Engineer: A phenylalanine on a helix stands out in a site made mostly of strands and loops. It belongs to our target, a DUF424 family protein from a Candidatus Woesearchaeota archaeon, and the binder is a nanobody.

The target sequence is MRCVRSKTSCKIIYIIKIYARLLSHTMMIVKIHKCPDGRKVIAVCDPDVLGKKFEKGELQLDLTTDFYKGEEKDKDELLAEIRKGSCNVNIAGKKSVAFFVESKIIEEDNIIEVDGVPHAQAVIIMDD

The starting nanobody is EVQLVESGGGLVQAGGSLRLSCVASGITLSTYYSAWYRQPPGNERDWVATISGTNPNYADSVKGRFTVSRDNAKNTLYLQMNSLEPEDTATYYCWDLDNKIWGQGTLVTVSS

Folding the sequences together gives this model.
């Protein structure tokens, strides 16, 4: 799995590490979008940010769209979906981003922050 | 009317370059996932490149030669194709995740 570097404050990284320790029963909102070639885009967000819009300067994180309107899944259900094949992930919220950091799918320097909400994107390449 | 319109295709010699455009009207291009596909003559449609936010990804066969980009102000997706090879001959289509629609396609022919 591979991630791209991003700019992230030390404060948001610290918050993400705290949430990583609390992940044992975290539910995330997961929407699976199928591409015509069979690849997937998986939108993942925290329940408490769904339906909100966040702005800071030129940055905008808009969770009011249908893109994020998925169903609750726990970490095992989400990992099972990711393991089915190569996908793009789009992640918003402290708990969801922390899960992907703890799972080693993204790195901390790949996270951006919009109005206190972490956001990350990555391409997951599966070798089978 | 909701549509994606590709343009910029044509006939080019091997080693040449073309820039394809995909203009969306009646909709806003997805900031989450927009992609180029191609259909070589007599073959199925294959993925070429994706842009998700500002993060591009490419099929191995085009990596290093093609560049995908998006201009949000013009609601346009671009594909810069350099060092073209005869195997790049295909009809090129754009596809948008939010609306799950295709463009009509633009033909690229690369002669040896």
């Amino acid at each position: 799995m591979r991630c791209v570097r991003s700019k992230t404050s030390c404060k948001i990284i610290y918050i993400i590490k705290i949430y990583a320790r609390l992940l044992s029963h975290t539910m995330m909102i997961v929407k699976i979008h199928k591409c015509p070639d069979g690849r997937k885009v998986i939108a993942v967000c925290d329940p408490d940010v769904l339906g909100k819009k966040f702005e800071k300067g030129e940055l905008q994180l808009d969770l009011t769209t249908d893109f994020y309107k998925g169903e609750e899944k726990d970490k095992d259900e989400l990992l099972a979906e990711i393991r089915k094949g190569s996908c793009n992930v789009n992640i918003a919220g402290k708990k969801s981003v922390a899960f992907f950091v703890e799972s080693k799918i993204i790195e901390e320097d790949n996270i951006i922050e919009v109005d206190g909400v972490p956001h990350a994107q990555a391409v997951i390449i599966m070798d089978d | 009317e909701v549509q994606l319109v590709e343009s910029g295709g044509g006939l080019v010699q091997a080693g040449g370059s073309l820039r394809l455009s995909c203009v969306a009207s009646g909709i806003t291009l997805s900031t989450y996932y927009s992609a180029w596909y191609r259909q070589p003559p007599g073959n199925e449609r294959d993925w070429v490149a994706t842009i998700s936010g500002t993060n591009p990804n490419y099929a191995d066969s085009v990596k290093g030669r093609f560049t995908v980009s998006r201009d949000n102000a013009k609601n346009t997706l671009y594909l810069q194709m350099n060092s073209l090879e005869p195997e790049d001959t295909a009809t090129y289509y754009c596809w948008d995740l939010d609306n799950k629609i295709w463009g009509q396609g633009t033909l690229v022919t690369v002669s040896s």

Analyst: That is the target's F67, numbering sequentially along each chain rather than by an antibody scheme. The structures here are predicted, and every binding outcome is computed from them, not measured.

Engineer: Does S52Y+N57R+L97R+D98L reduce the binder's hold on the target?

Analyst: Yes, the predicted hold is greatly reduced. Originally, binder S52 in CDR2 hydrogen-bonds to target Q121, and L97 in CDR3 rests against target H33, V41 and F67. Binder N57 and D98 only graze the target. The variant has no reliable pose. Arginine may suit leucine's largely nonpolar patch poorly, but no replacement is isolated.

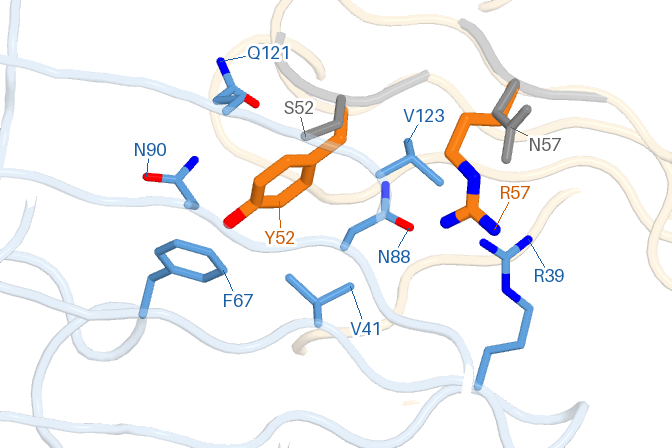
S52Y and N57R are overlaid on the earlier pose near target R39, N88, Q121 and V123, with old side chains gray, new ones orange and target residues blue. Dashes in these pictures mark polar contacts in a single prediction; only those that persist from model to model count as bonds in the text.

Engineer: Should I expect Y32I+Y33R+G53S+N55A to leave binding intact, or change it?

Analyst: Expect a large change for the worse, with no dependable placement. In CDR1, binder Y32 hydrogen-bonds to target T65 and the D62 backbone and lies against F67 and Y68. Binder Y33 covers target C35, V41 and N88, while G53 and N55 brush Q121. Losing both rings may be costly, though the CDR2 replacements could contribute.

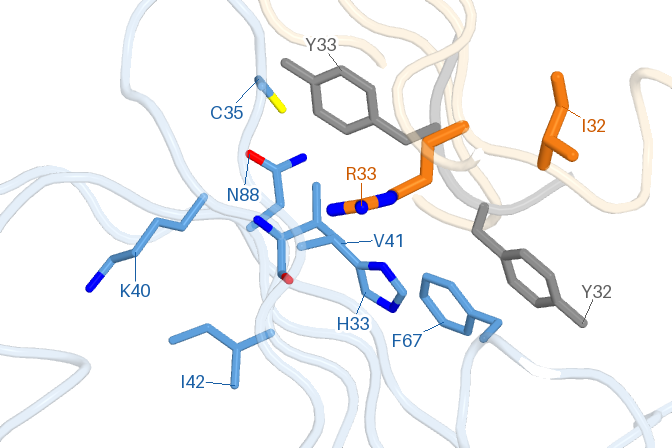
Y32I and Y33R are overlaid on the earlier pose near target C35, V41, F67 and N88.

Engineer: Comment on whether G53H+N57Y+W95L+K100N favours binding.

Analyst: It strongly disfavours predicted binding, and the pose becomes uncertain. Of these binder residues, only W95 in CDR3 makes substantial contact, against target C35 and P36. Leucine offers less surface there, while the larger CDR2 side chains might crowd the interface. Those effects cannot be separated.

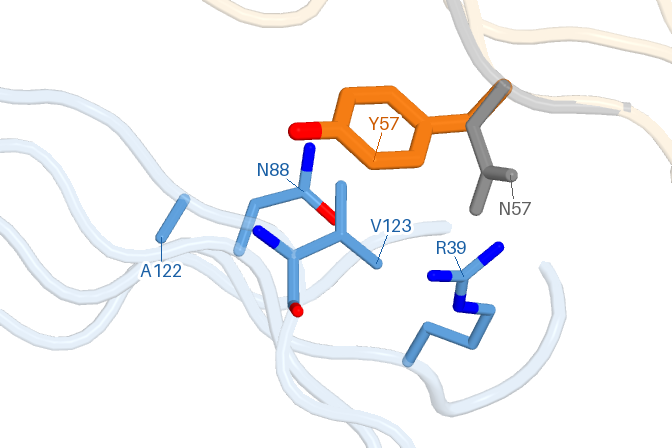
N57Y is overlaid on the earlier pose near target R39, N88 and V123.

Engineer: How does T28I compare with the working design, which is still the starting sequence?

Analyst: It probably underperforms. Binder T28 in CDR1 has no consistent contact with the target, yet isoleucine leaves no trustworthy pose. The contacts do not explain it.

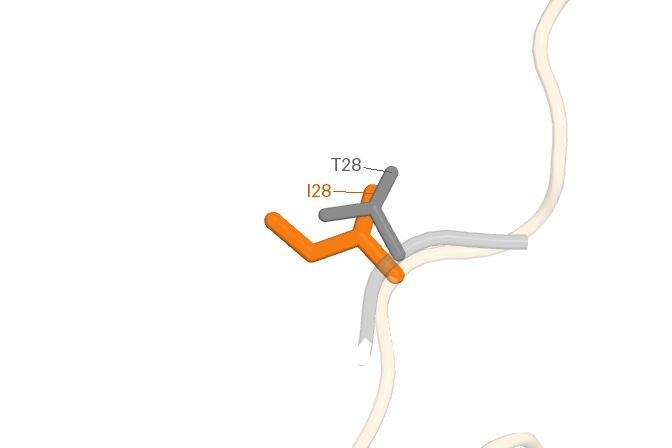
T28I is shown with no target residue close enough to draw.

Engineer: Is the binder improved by T50Y+S52K+N55Q+L97K?

Analyst: It appears not; predicted binding worsens sharply, with no settled pose. Binder T50 and N55 only skim target N88 and Q121. Lysines replace both the small serine bonded to Q121 and the leucine beside V41 and F67. Burying charge is expensive, which may be part of the problem.

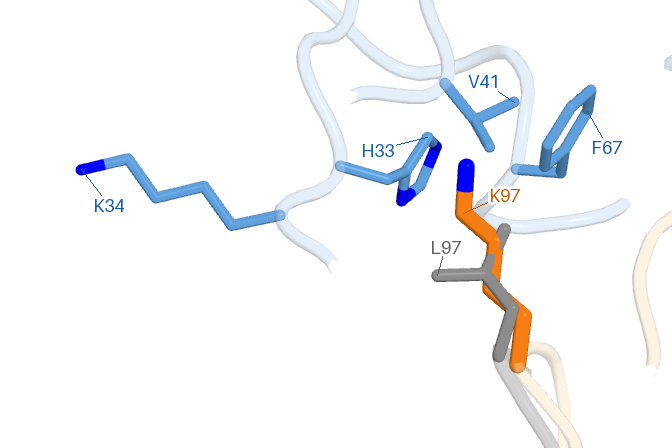
L97K is overlaid on the earlier pose near target H33, V41 and F67.

Engineer: Does L97H alone reduce the hold?

Analyst: Yes, the modelled hold is reduced, and the placement is unreliable. This isolates the binder leucine against target H33, V41 and F67. I infer that the patch prefers an aliphatic side chain to a polar ring, which also fits the arginine and lysine variants.

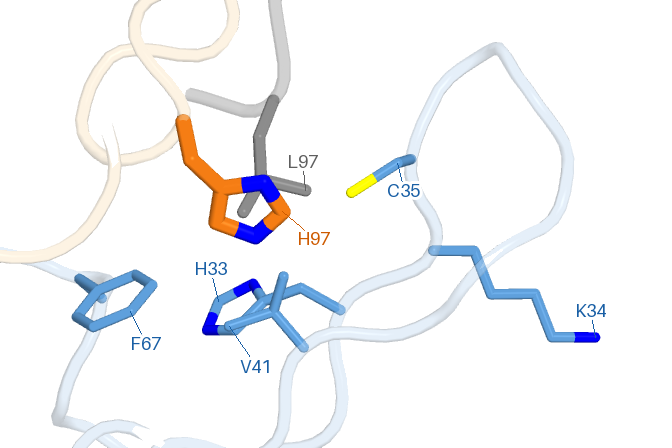
L97H is shown near target H33, C35, V41 and F67.

Engineer: Should I expect S52T to leave binding intact?

Analyst: No, expect a change for the worse. Threonine retains the hydroxyl that binder S52 offers target Q121, but no convincing pose emerges. Its extra methyl, branching close to the backbone, may fit badly.

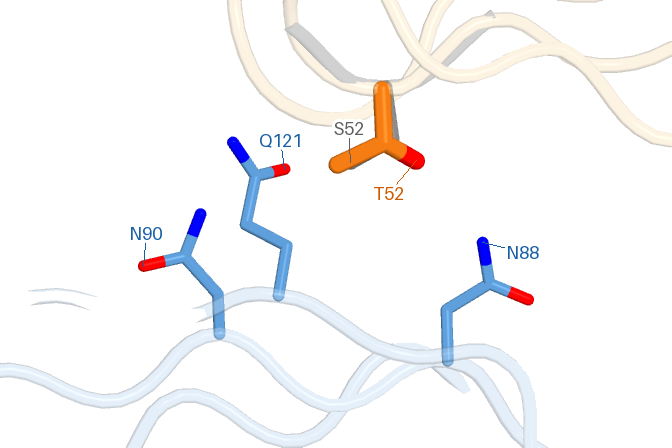
S52T is overlaid on the earlier pose near target N88, N90 and Q121.

Engineer: Does Y32F+Y33W+W95M+L97Y favour or disfavour binding?

Analyst: It disfavours binding in the prediction, leaving the pose unresolved. The binder loses the Y32 hydroxyl, gains bulk where Y33 and L97 meet target V41, and gives up the W95 ring beside target P36. Staying broadly hydrophobic is apparently insufficient, although no single replacement can be blamed.

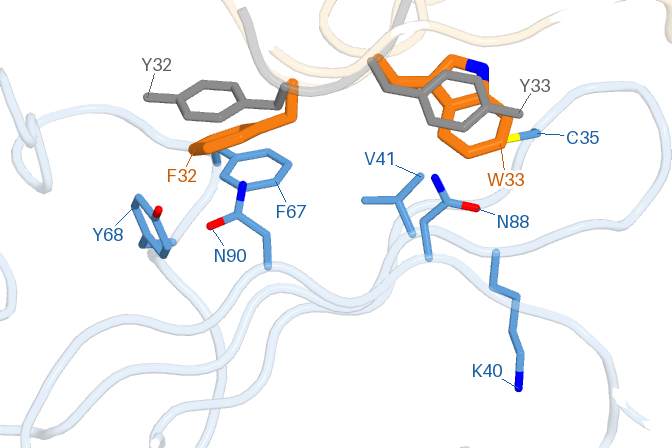
Y32F and Y33W are overlaid on the earlier pose near target C35, V41, F67 and Y68.

Engineer: Evaluate Y33S against the working design.

Analyst: It probably falls short, and has no credible pose. Serine keeps a hydroxyl but cannot span target C35, V41 and N88 as the binder's tyrosine does. That suggests the ring's shape and reach matter.

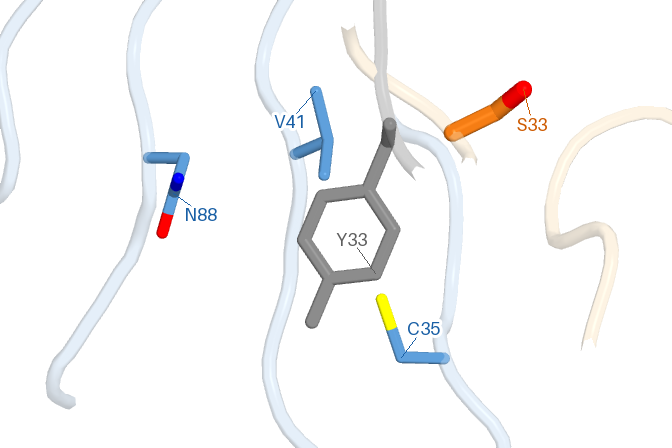
Y33S is overlaid on the earlier pose near target C35, V41 and N88.

Engineer: Is the binder improved by N57G?

Analyst: It appears not; predicted binding barely changes. Binder N57 grazes target V123, whereas glycine grazes Q121 in a shifted pose. Binder Y33 trades target C35 for F67, and framework W47 picks up target N88 and Q121. Meanwhile binder Y32 loses its bond to target D62, and Y37 leaves target P36. Gains and losses seem to cancel, so N57 stays.

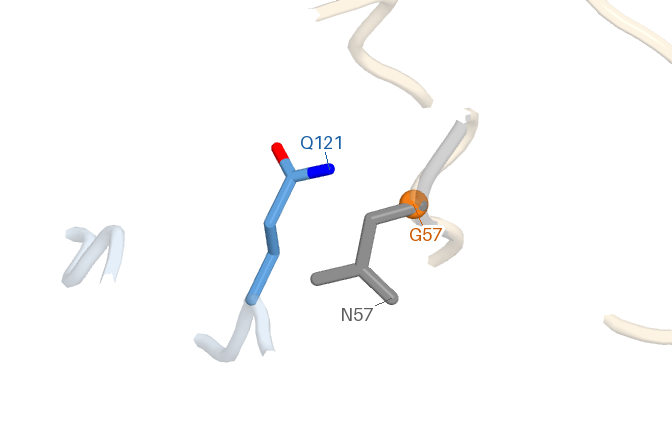
N57G is shown near target Q121, with the old binder overlaid on the new pose.

Engineer: Does K100E reduce the hold?

Analyst: Yes, the computed hold is weaker, with no reliable placement. Binder K100 in CDR3 hardly touches target H33. Reversing its charge could alter longer-range electrostatics, but so faint a contact explains little.

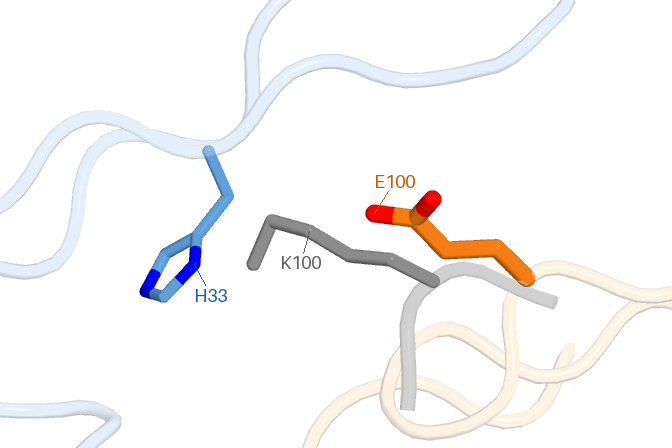
K100E is shown near target H33.

Engineer: Should I expect T50I to leave binding intact, or change it?

Analyst: Expect it to stay about intact. This CDR2 position swaps a glancing contact with target N88 for one with R39. Binder W47 stops resting on target D37, and binder D46 comes near that like charge. Isoleucine seems to find little to bury against, and is not kept.

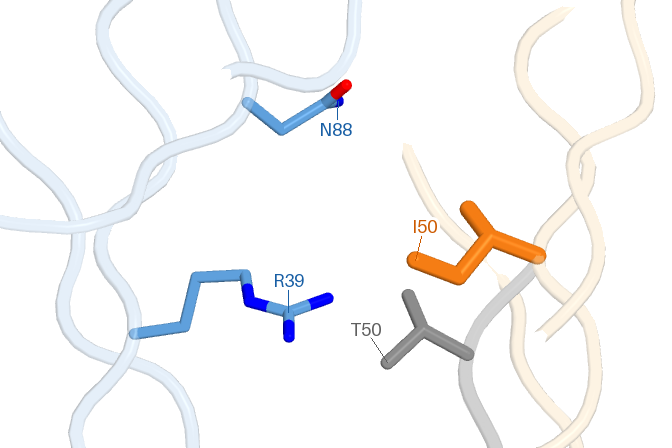
T50I is shown near target R39 and N88.

Engineer: Comment on whether Y32N+S52N+N55S+D98Q favours binding.

Analyst: It strongly favours predicted binding and becomes the working design. The pose shifts. Binder N32 gives up the tyrosine's contacts and merely brushes target Q121. Binder N52 hydrogen-bonds to target N88 and lies against Q121, S55 has no steady contact, and Q98 settles against target F67, which aspartate only grazed.

Elsewhere, binder T28 meets target Q60, while T31 hydrogen-bonds to the Q60 backbone and rests on L61. A smaller residue 32 may let CDR1 reach that strand, and neutral glutamine may suit an aromatic neighbour better than aspartate. The credit, though, belongs to the whole set.

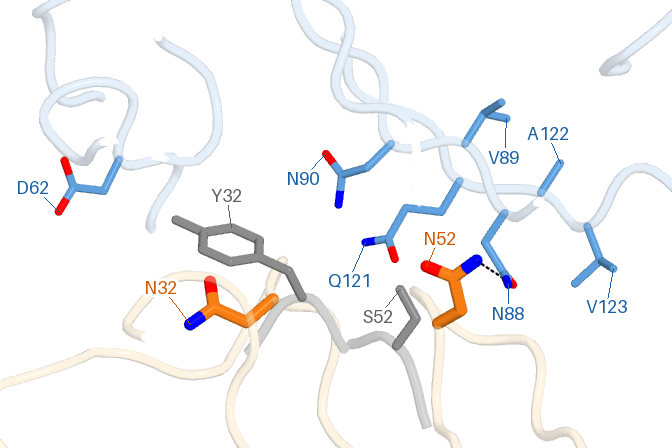
Y32N and S52N are shown near target D62, N88, N90 and Q121.

Engineer: Evaluate T28I against this new working design.

Analyst: It probably underperforms by a wide margin. Binder T28 rests on target Q60, but isoleucine makes no steady contact and the pose moves. Binder T31 loses its hydrogen bonds to target Q60 and N90 and its contact with L61. The cost seems to come from dislodging CDR1.

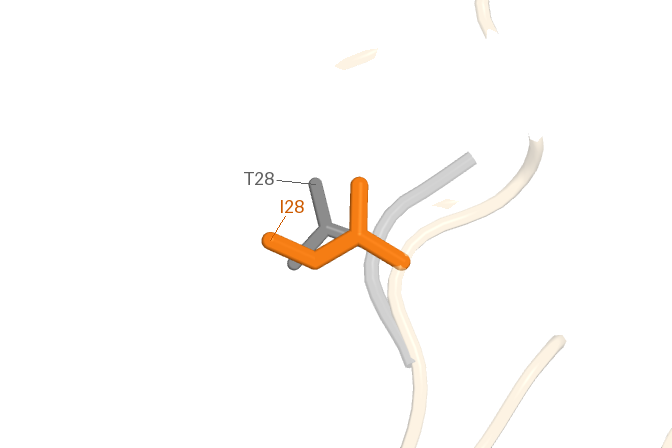
T28I is shown with the old binder overlaid on the new pose and no target residue close enough to draw.

Engineer: Is the binder improved by S34N?

Analyst: It appears so; predicted binding improves, and S34N joins the working design. Neither side chain steadily contacts the target, so the interface offers no direct explanation. Asparagine might support CDR1 from within the binder, but that is conjecture.

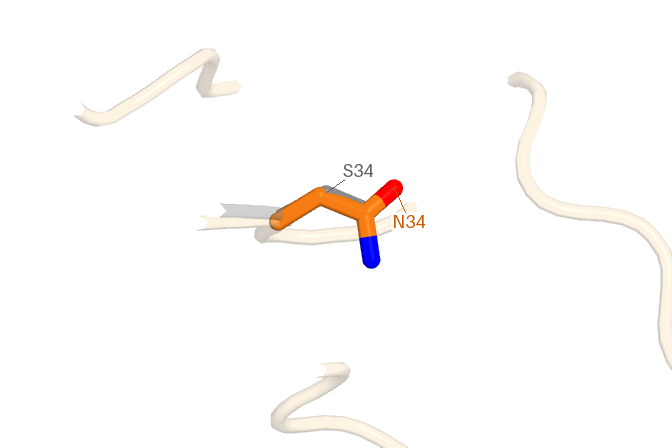
S34N is shown with no target residue close enough to draw.

Engineer: With S34N in place, does T28I reduce the hold?

Analyst: No, the predicted hold is essentially unaffected. Isoleucine now rests on target Q60 just as threonine does. The backgrounds differ only by S34N, so that replacement may make the pose more tolerant. With nothing gained, binder T28 stays.

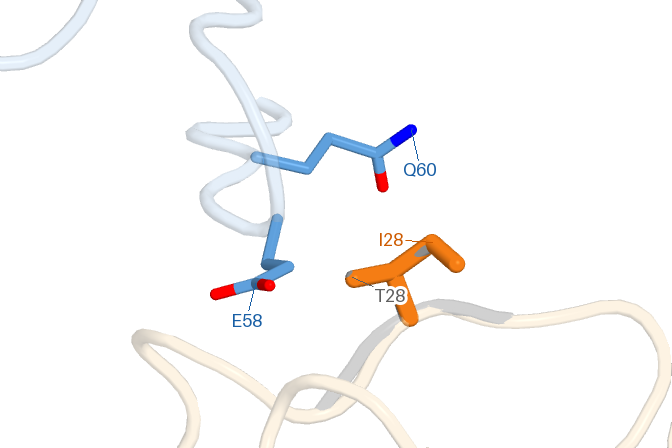
T28I is shown near target E58 and Q60.

Engineer: Should I expect Y33H+N52G+G53P+S55G to leave binding intact, or change it?

Analyst: Expect it to become much worse, with no dependable pose. The binder's ring against target C35, V41 and N88 shrinks, and the N52 side chain against target Q121 disappears. Binder G53 hydrogen-bonds to Q121 through its backbone, which proline would constrain and strip of its amide hydrogen. Any of these could contribute; S55 has no steady contact to lose.

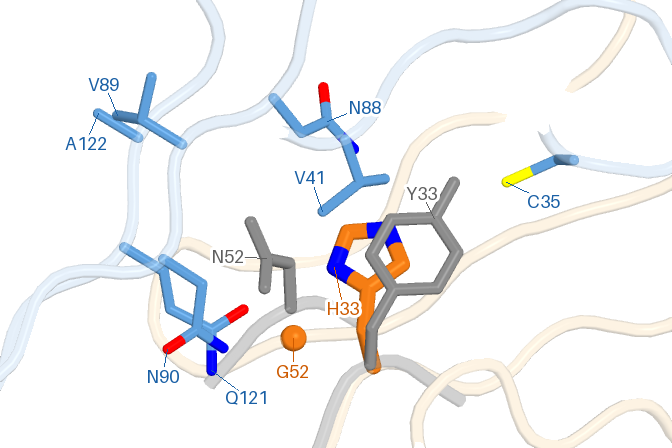
Y33H and N52G are shown near target C35, V41, N88 and Q121.

Engineer: Does S30T favour or disfavour binding?

Analyst: It strongly disfavours predicted binding. Binder S30 in CDR1 lies against target L59 and hydrogen-bonds to the Q60 backbone. Threonine keeps these contacts and also rests against Q60, so they do not account for the drop.

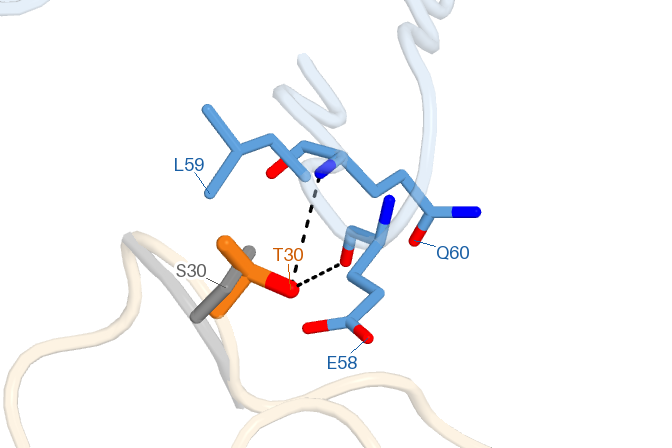
S30T is shown near target E58, L59 and Q60.

Engineer: Which design comes out best overall?

Analyst: The one carrying Y32N+S34N+S52N+N55S+D98Q. It is predicted to bind far better than the start, with a confidently modelled interface.

Its sequence is EVQLVESGGGLVQAGGSLRLSCVASGITLSTNYNAWYRQPPGNERDWVATINGTSPNYADSVKGRFTVSRDNAKNTLYLQMNSLEPEDTATYYCWDLQNKIWGQGTLVTVSS

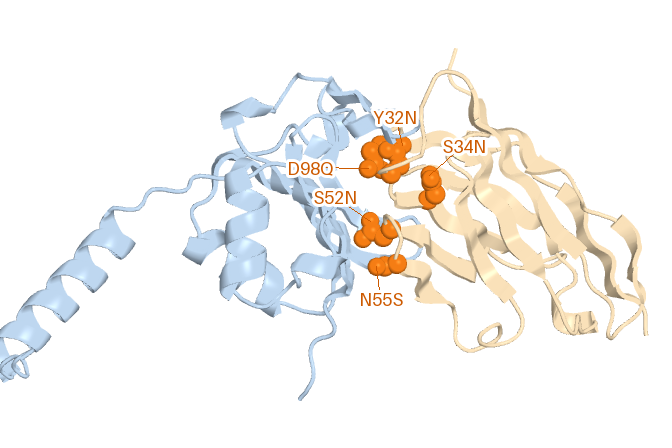
The whole final complex shows the target in pale blue, the binder in pale orange and side chains that differ from the start as orange spheres.

Engineer: What does this target want from a binder?

Analyst: The predictions favor tyrosine at binder 33 over target C35, V41 and N88, and leucine at 97 against target H33, V41 and F67, with neutral Q98 also beside F67. Binder aromatics Y37, W47, W95 and W102 cover the target's P36, D37 and R39, though none is tested alone.

They also favor small polar residues in CDR1. Binder S30 and T31 bond to the target's Q60 backbone, with T31 also reaching L61, N90, H119 and Q121. Binder N52 and the G53 backbone engage target Q121. Asparagine at binder 32 belongs to the favored combination, and at 34 it seems to help indirectly.

On the binder, the predictions argue against polar or charged residues at 97, replacing Y33, glutamate at 100, and threonine at 30 or 52. Isoleucine at 28 is at best neutral, and its effect depends on the surrounding sequence.